# Fitting a nanobody to the edge of an OmpA family protein

An exposed β-strand poses a double problem. Its backbone offers hydrogen bonds to any chain that lines up beside it, but that chain's side chains must also suit the neighborhood, here a mix of oily and charged groups. The target is an OmpA family protein from an unclassified Boseongicola, possibly just one domain, and the binder is a nanobody. Every structure here is computed, and every effect reflects a model's assessment of the interface, not a measurement.

Target: MGTARDLIVVLNPQNAPAPGSEVSVYLPVRFAFDSDRLSDAARRNLAVISEAMLAPEFGDVIFTVEGHTDASGSAAYNEGLSLRRARSAADYLVRLGVPRSRLAVRGLGETAPLPGADPLAAEQRRVEFVRRF

Starting nanobody: EVQLVESGGGVVQPGGSLRLSCAASGSSYIIDIMAWYRQAPGKQRELVALIRRDGTTESADSVKGRFTISRVNAKDTVYLQMNSLRPEDTALYYCYMFIRFDNFKVKYWGQGTLVTVSS

Co-folded model of the target and the binder:
Amino acid sequence: MGTARDLIVVLNPQNAPAPGSEVSVYLPVRFAFDSDRLSDAARRNLAVISEAMLAPEFGDVIFTVEGHTDASGSAAYNEGLSLRRARSAADYLVRLGVPRSRLAVRGLGETAPLPGADPLAAEQRRVEFVRRF
Amino acid sequence: EVQLVESGGGVVQPGGSLRLSCAASGSSYIIDIMAWYRQAPGKQRELVALIRRDGTTESADSVKGRFTISRVNAKDTVYLQMNSLRPEDTALYYCYMFIRFDNFKVKYWGQGTLVTVSS
Repeated sequence: MGTARDLIVVLNPQNAPAPGSEVSVYLPVRFAFDSDRLSDAARRNLAVISEAMLAPEFGDVIFTVEGHTDASGSAAYNEGLSLRRARSAADYLVRLGVPRSRLAVRGLGETAPLPGADPLAAEQRRVEFVRRF
Repeated sequence: EVQLVESGGGVVQPGGSLRLSCAASGSSYIIDIMAWYRQAPGKQRELVALIRRDGTTESADSVKGRFTISRVNAKDTVYLQMNSLRPEDTALYYCYMFIRFDNFKVKYWGQGTLVTVSS
């Protein structure tokens, strides 16, 4: 069972979700503190995500790449850093063959933490992949 | 595949009560967190309350003592009992579920249910 196939099932439900709902997947594309550089592990996970995004089931579906930071530092700085993280991931997806027209990029800074987790934790420094219906 | 269906919103006078519910359909995986968020006009979406699989909860300070979150794991359903409602509770309330799969996690958001508190 491949992770890309599971991602396709989650992101492409056979029954249309209610309008305005969204699905966001978190496969570790995580960053070191204060960094927008992709590790080898992040690149491997982006390859899996690109395989899912390129599946024929999606056609011209646009995915949003959302960047996030932990709660340290200023909100303005974190917005910029999160946008750079999202751009780094999106640029890599384009290099893997995902058309740029199918990717939107957002930087959310520290404003959308993983709930129930420490806002300063390393796992907050991440990129998420979102389909909105 | 998973979809979230919210219900229970409406118009109520200050001091009134509402009970929101949200059910996940088609889930075969572990739901780690069920939560309610809200977004008032011109404001950012904010966490109202969450409940973990073990039943532990967290709530925003602004709703403590007035709102109670609960979950029924056998039905993949979360509830928000809202008492002593105030005009500032007026918002679109979103169901949220954080679901663990073997190799990744998924955030599911509902479409929102409107709560209006006005005299």

Numbering is sequential along each chain, not an antibody scheme. The nanobody's CDR3 loop starts out paired with the target strand through E22, S24 and Y26. Each candidate mutates the parent sequence, the best design up to that point.

## 1. Positions 33, 98 and 104

I to F at position 33, F to Y at 98 and F to W at 104 leave predicted affinity about level, so the parent sequence stays. In CDR3, W104 trades the target's D6 and V10 for V25, Y26 and V48, while Y98 hydrogen-bonds to target Y26. In CDR1, F33 settles against target P115, but binder L50 leaves it. Gains and losses may cancel.

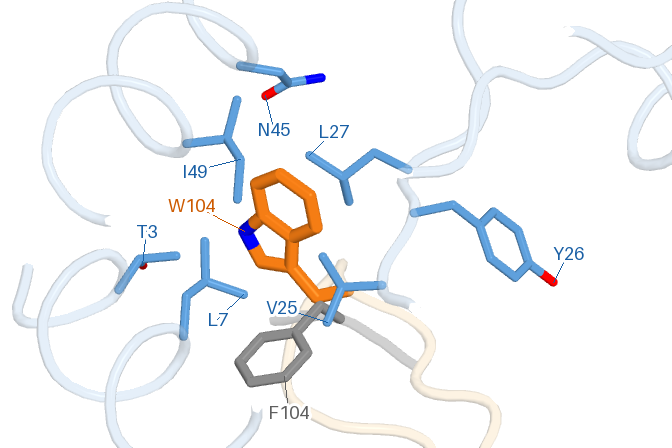
F to W at 104 near target L7, V25 and L27, with the old side chain gray, the new orange and the target blue. Here and below, any dashes link polar atoms that lie close in one sampled model; the text goes by what most predictions agree on, which may be fewer bonds.

## 2. Positions 33, 96, 107 and 108

I to V at position 33, Y to H at 96, K to S at 107 and Y to K at 108 are disfavored by the calculation. S107 keeps the backbone bond to target S24 but loses lysine's salt bridge to target E128, and K108 sets a charged residue against the target's oily V23. Either could contribute.

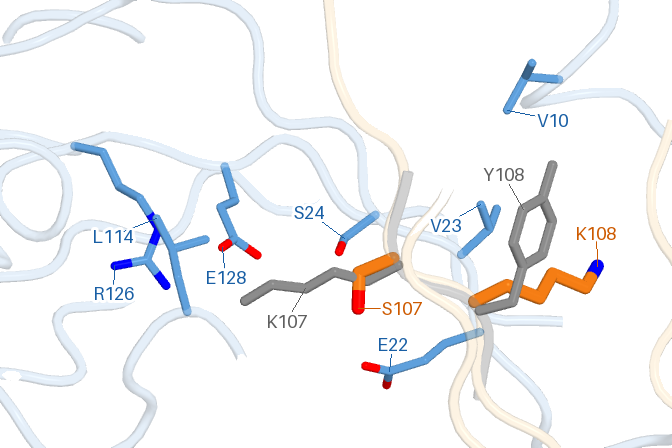
K to S at 107 and Y to K at 108, near target V23, S24 and E128.

## 3. Position 108

With Y to F at position 108, predicted affinity is essentially unchanged, and the parent sequence is kept. Both rings rest on target V23, so the hydroxyl seems dispensable.

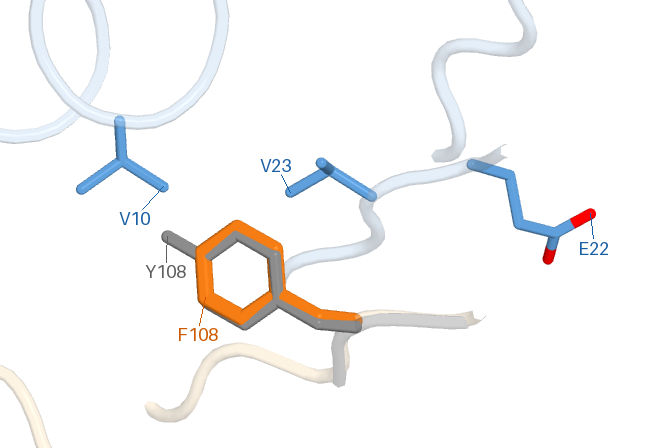
Y to F at 108, near target V10, E22 and V23.

## 4. Positions 33, 104 and 106

Predicted affinity falls sharply with I to V at position 33, F to I at 104 and V to N at 106. The model cannot place this binder reliably. In the parent sequence, F104 and V106 cover the target's L7, V10, V25 and L27, so shrinking one and making the other polar plausibly undermines a hydrophobic anchor.

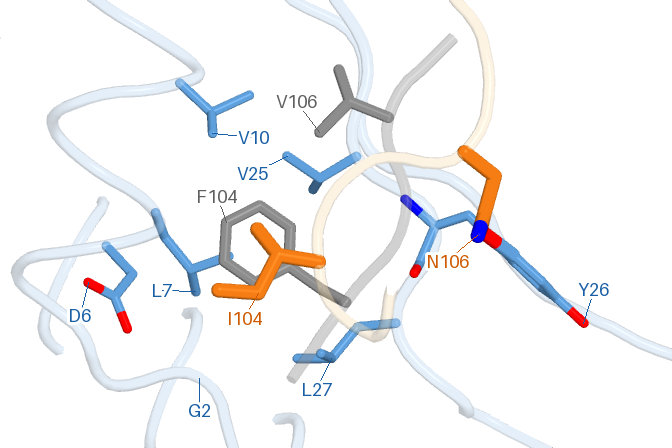
F to I at 104 and V to N at 106, near target L7, V10, V25 and L27.

## 5. Position 101

F to V at position 101 is favored by the calculation and gives a new parent sequence. The ring lay against V10 on a target helix, whereas valine only grazes D6 and V10. Elsewhere, binder Y37 picks up target P115. The contacts offer no clear explanation, though a smaller side chain may let CDR3 settle more comfortably.

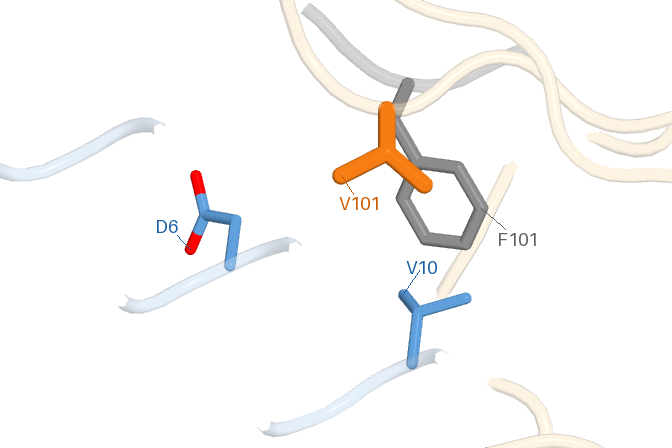
F to V at 101, near target D6 and V10.

## 6. Positions 50, 98 and 101

The calculation disfavors L to D at position 50, F to Y at 98 and V to A at 101. In CDR2, leucine covered target P115, which D50 hardly reaches, and a carboxylate is probably a poor partner for proline's nonpolar ring. A101 loses touch with the target, while Y98 merely brushes its L114.

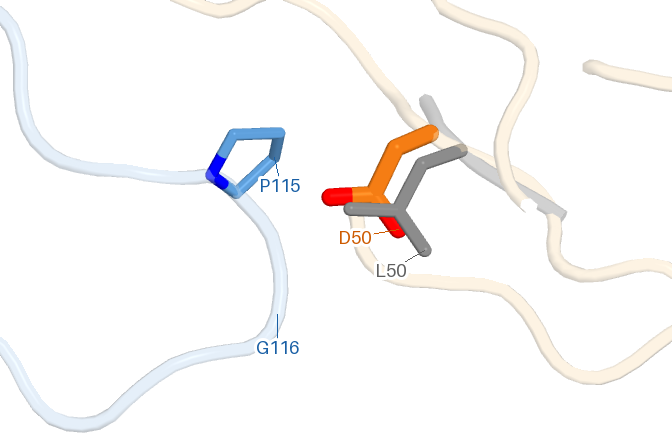
L to D at 50, near target P115 and G116.

## 7. Positions 58, 101 and 108

E to Y at position 58, V to Y at 101 and Y to H at 108 bring a large fall in predicted affinity. Y101 regains target V10, but Y58 finds no lasting partner and H108 lets go of target V23. Binder W109 also loses its backbone bond to target E22, suggesting that this end of the strand pairing frays.

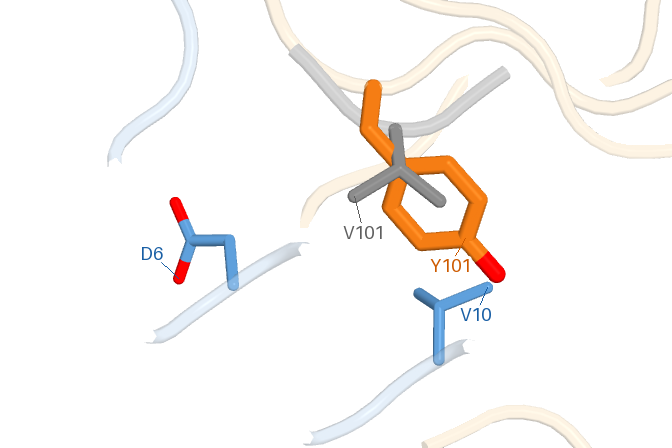
V to Y at 101, near target D6 and V10.

## 8. Positions 104, 105 and 108

With F to W at position 104, K to M at 105 and Y to L at 108, predicted affinity rises, and this becomes the parent sequence. W104 keeps the target's L7, V25 and L27 and extends to V48, I49 and F129, a hydrophobic pocket that appears to suit the larger ring. M105 retains the backbone bond to target Y26 and lies against Y26 and P28, while L108 still covers target V23. Tryptophan brought no net gain in candidate 1, so its companions may matter.

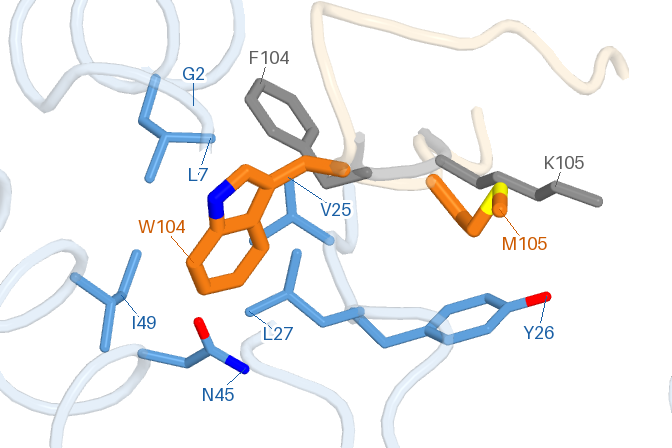
F to W at 104 and K to M at 105, near target L7, Y26, L27 and I49.

## 9. Positions 58, 101 and 103

E to H at position 58, V to A at 101 and N to M at 103 are strongly disfavored by the calculation. The binder shifts, with A101 and M103 now hydrogen-bonding through their backbones to target Y26. Binder Y37 and L47 leave target P115, and H58 makes no stable contact. The new bonds apparently cannot offset the displacement.

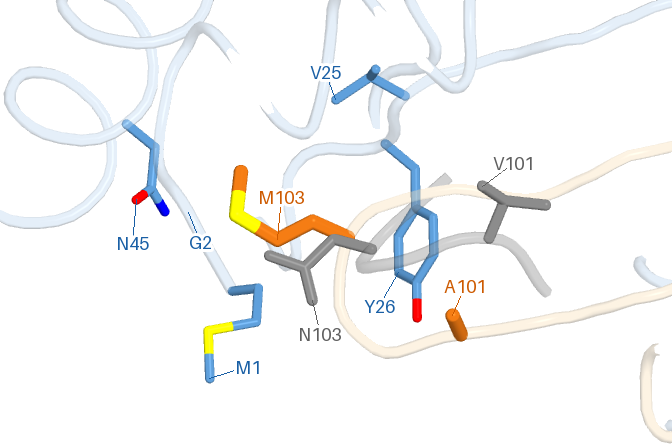
N to M at 103 and V to A at 101 near target V25 and Y26, with the old binder overlaid on the new pose.

## 10. Positions 29, 33, 98 and 102

Predicted affinity falls with Y to F at position 29, I to D at 33, F to M at 98 and D to P at 102. F29 keeps target V10, and D33 remains peripheral, but M98 largely gives up target Y26. P102 removes a like-charge clash with target D6, though proline may constrain the loop awkwardly.

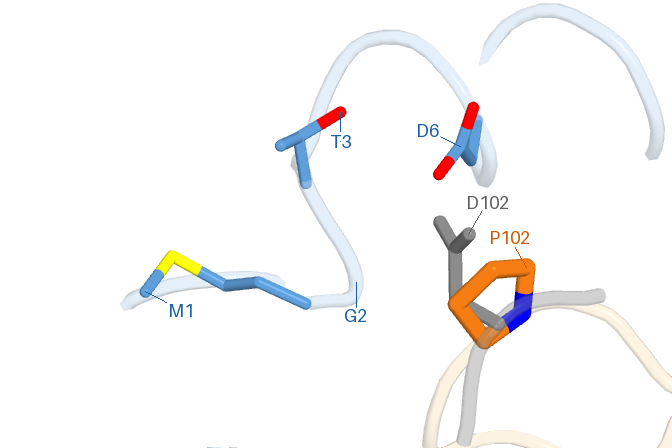
D to P at 102, near target M1, G2 and D6.

## 11. Positions 50, 52, 96 and 103

L to I at position 50, R to Q at 52, Y to H at 96 and N to M at 103 are disfavored by the calculation. I50 still meets target P115, but binder H96, Y37 and L47 do not, and Q52 lacks arginine's hydrogen bond to the target's G116 backbone. M103 only skims target L27. A looser hold on the P115 loop is a likely cause.

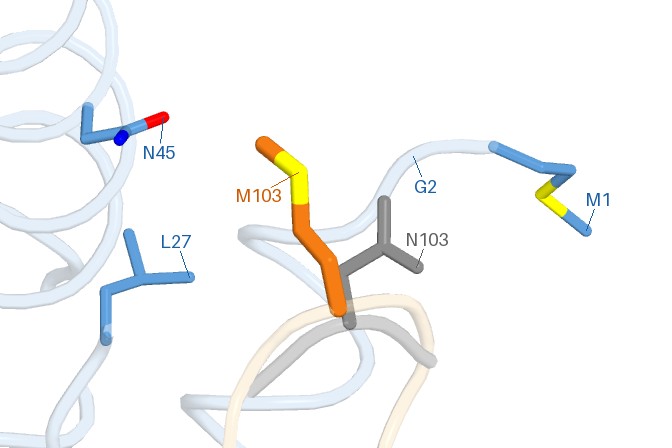
N to M at 103, near target L27 and N45.

## 12. Positions 29, 101 and 107

After Y to I at position 29, V to N at 101 and K to Y at 107, predicted affinity falls steeply. No dependable complex emerges, so the cause is uncertain. Y29 had touched target V10, V101 target D6, and K107 had paired with target E128 in a salt bridge that tyrosine cannot form.

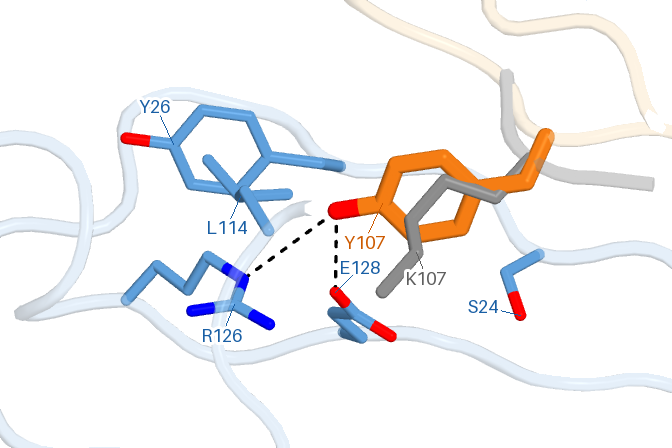
K to Y at 107, near target S24, Y26 and E128.

## 13. Positions 98, 102, 103 and 107

F to L at position 98, D to G at 102, N to E at 103 and K to Q at 107 are favored by the calculation and carried forward. Q107 replaces the salt bridge with hydrogen bonds to target S24 and E128, and no longer sets a positive charge near target R126. G102 likewise removes the negative charge near target D6. L98 and E103 make lighter contacts than their predecessors, so relief of repulsion is a plausible explanation, though no mutation is isolated.

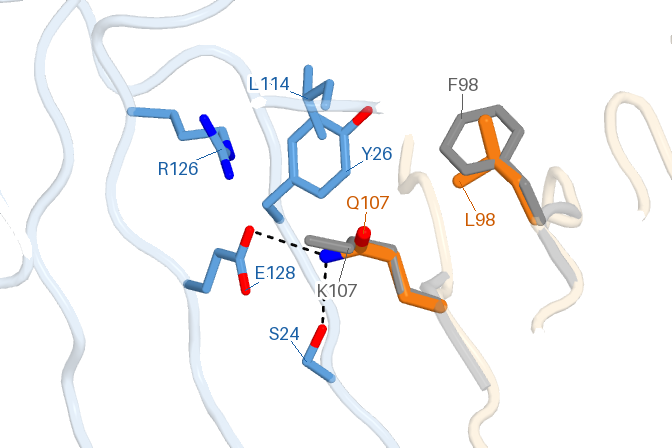
K to Q at 107 and F to L at 98, near target S24, Y26, R126 and E128.

## 14. Positions 52, 96, 102 and 106

The calculation heavily disfavors R to H at position 52, Y to M at 96, G to D at 102 and V to D at 106. The placement becomes unreliable. In the earlier pose, D106 would press a charge against target V10 and V25, and D102 would return one near target D6. The other mutations alter residues that held target P115 and G116.

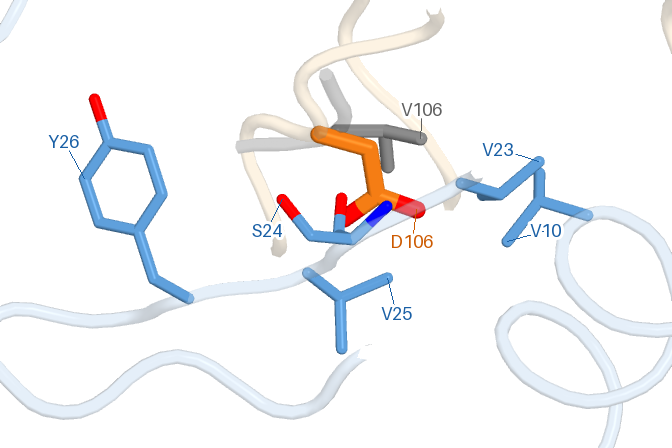
V to D at 106 near target V10 and V25, with the variant overlaid on the earlier pose.

## 15. Positions 29, 52 and 101

Y to F at position 29, R to P at 52 and V to I at 101 make predicted affinity fall a long way. F29 and I101 both touch target V10, but P52 loses the hydrogen bond to target G116, and binder L47 slips off target P115. Proline may also distort CDR2.

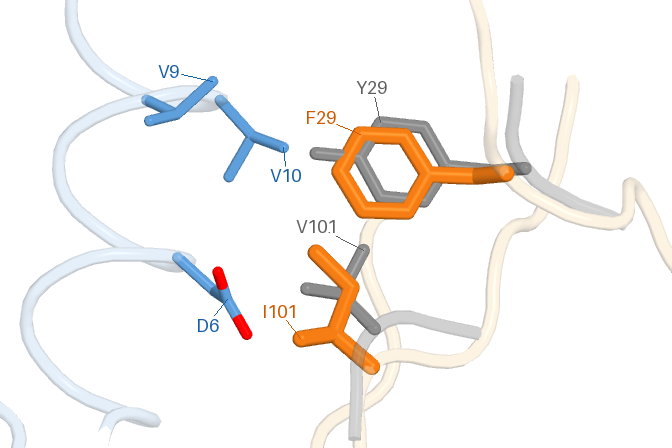
V to I at 101 and Y to F at 29, near target D6, V9 and V10.

## What this target wants

The best design is candidate 13, which also carries the mutations of candidates 5 and 8. Its interface is modelled with confidence, and its predicted affinity is far above the starting nanobody's.

Final nanobody: EVQLVESGGGVVQPGGSLRLSCAASGSSYIIDIMAWYRQAPGKQRELVALIRRDGTTESADSVKGRFTISRVNAKDTVYLQMNSLRPEDTALYYCYMLIRVGEWMVQLWGQGTLVTVSS

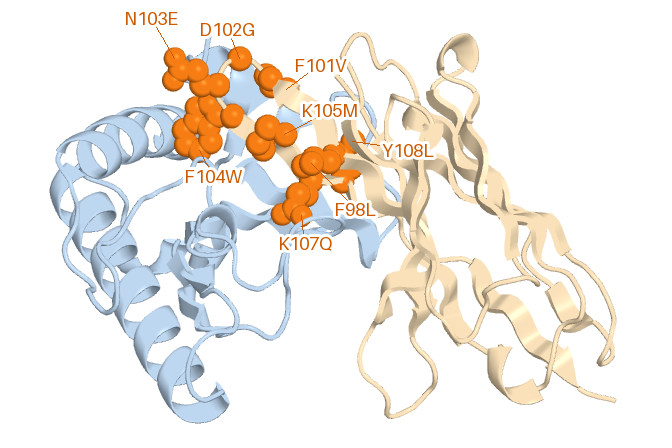
The final complex, target pale blue and binder pale orange, with side chains that differ from the start as orange spheres.

The predictions favor a CDR3 whose positions 105, 107 and 109 pair backbone to backbone with target Y26, S24 and E22. Along that strand, they favor a large aromatic at 104 for the pocket around target L7, L27 and I49, and nonpolar side chains at 105, 106 and 108. Neutral glutamine suits 107, near the target's opposing R126 and E128 charges, and valine fares better than phenylalanine at 101. Binder L47, L50 and Y96 provide a second hold on target P115, with R52 bonding to G116.

The predictions argue against polar or charged residues at 106, acids near target D6 or P115, and replacing R52. These warnings come from combined mutations, so they are less certain position by position.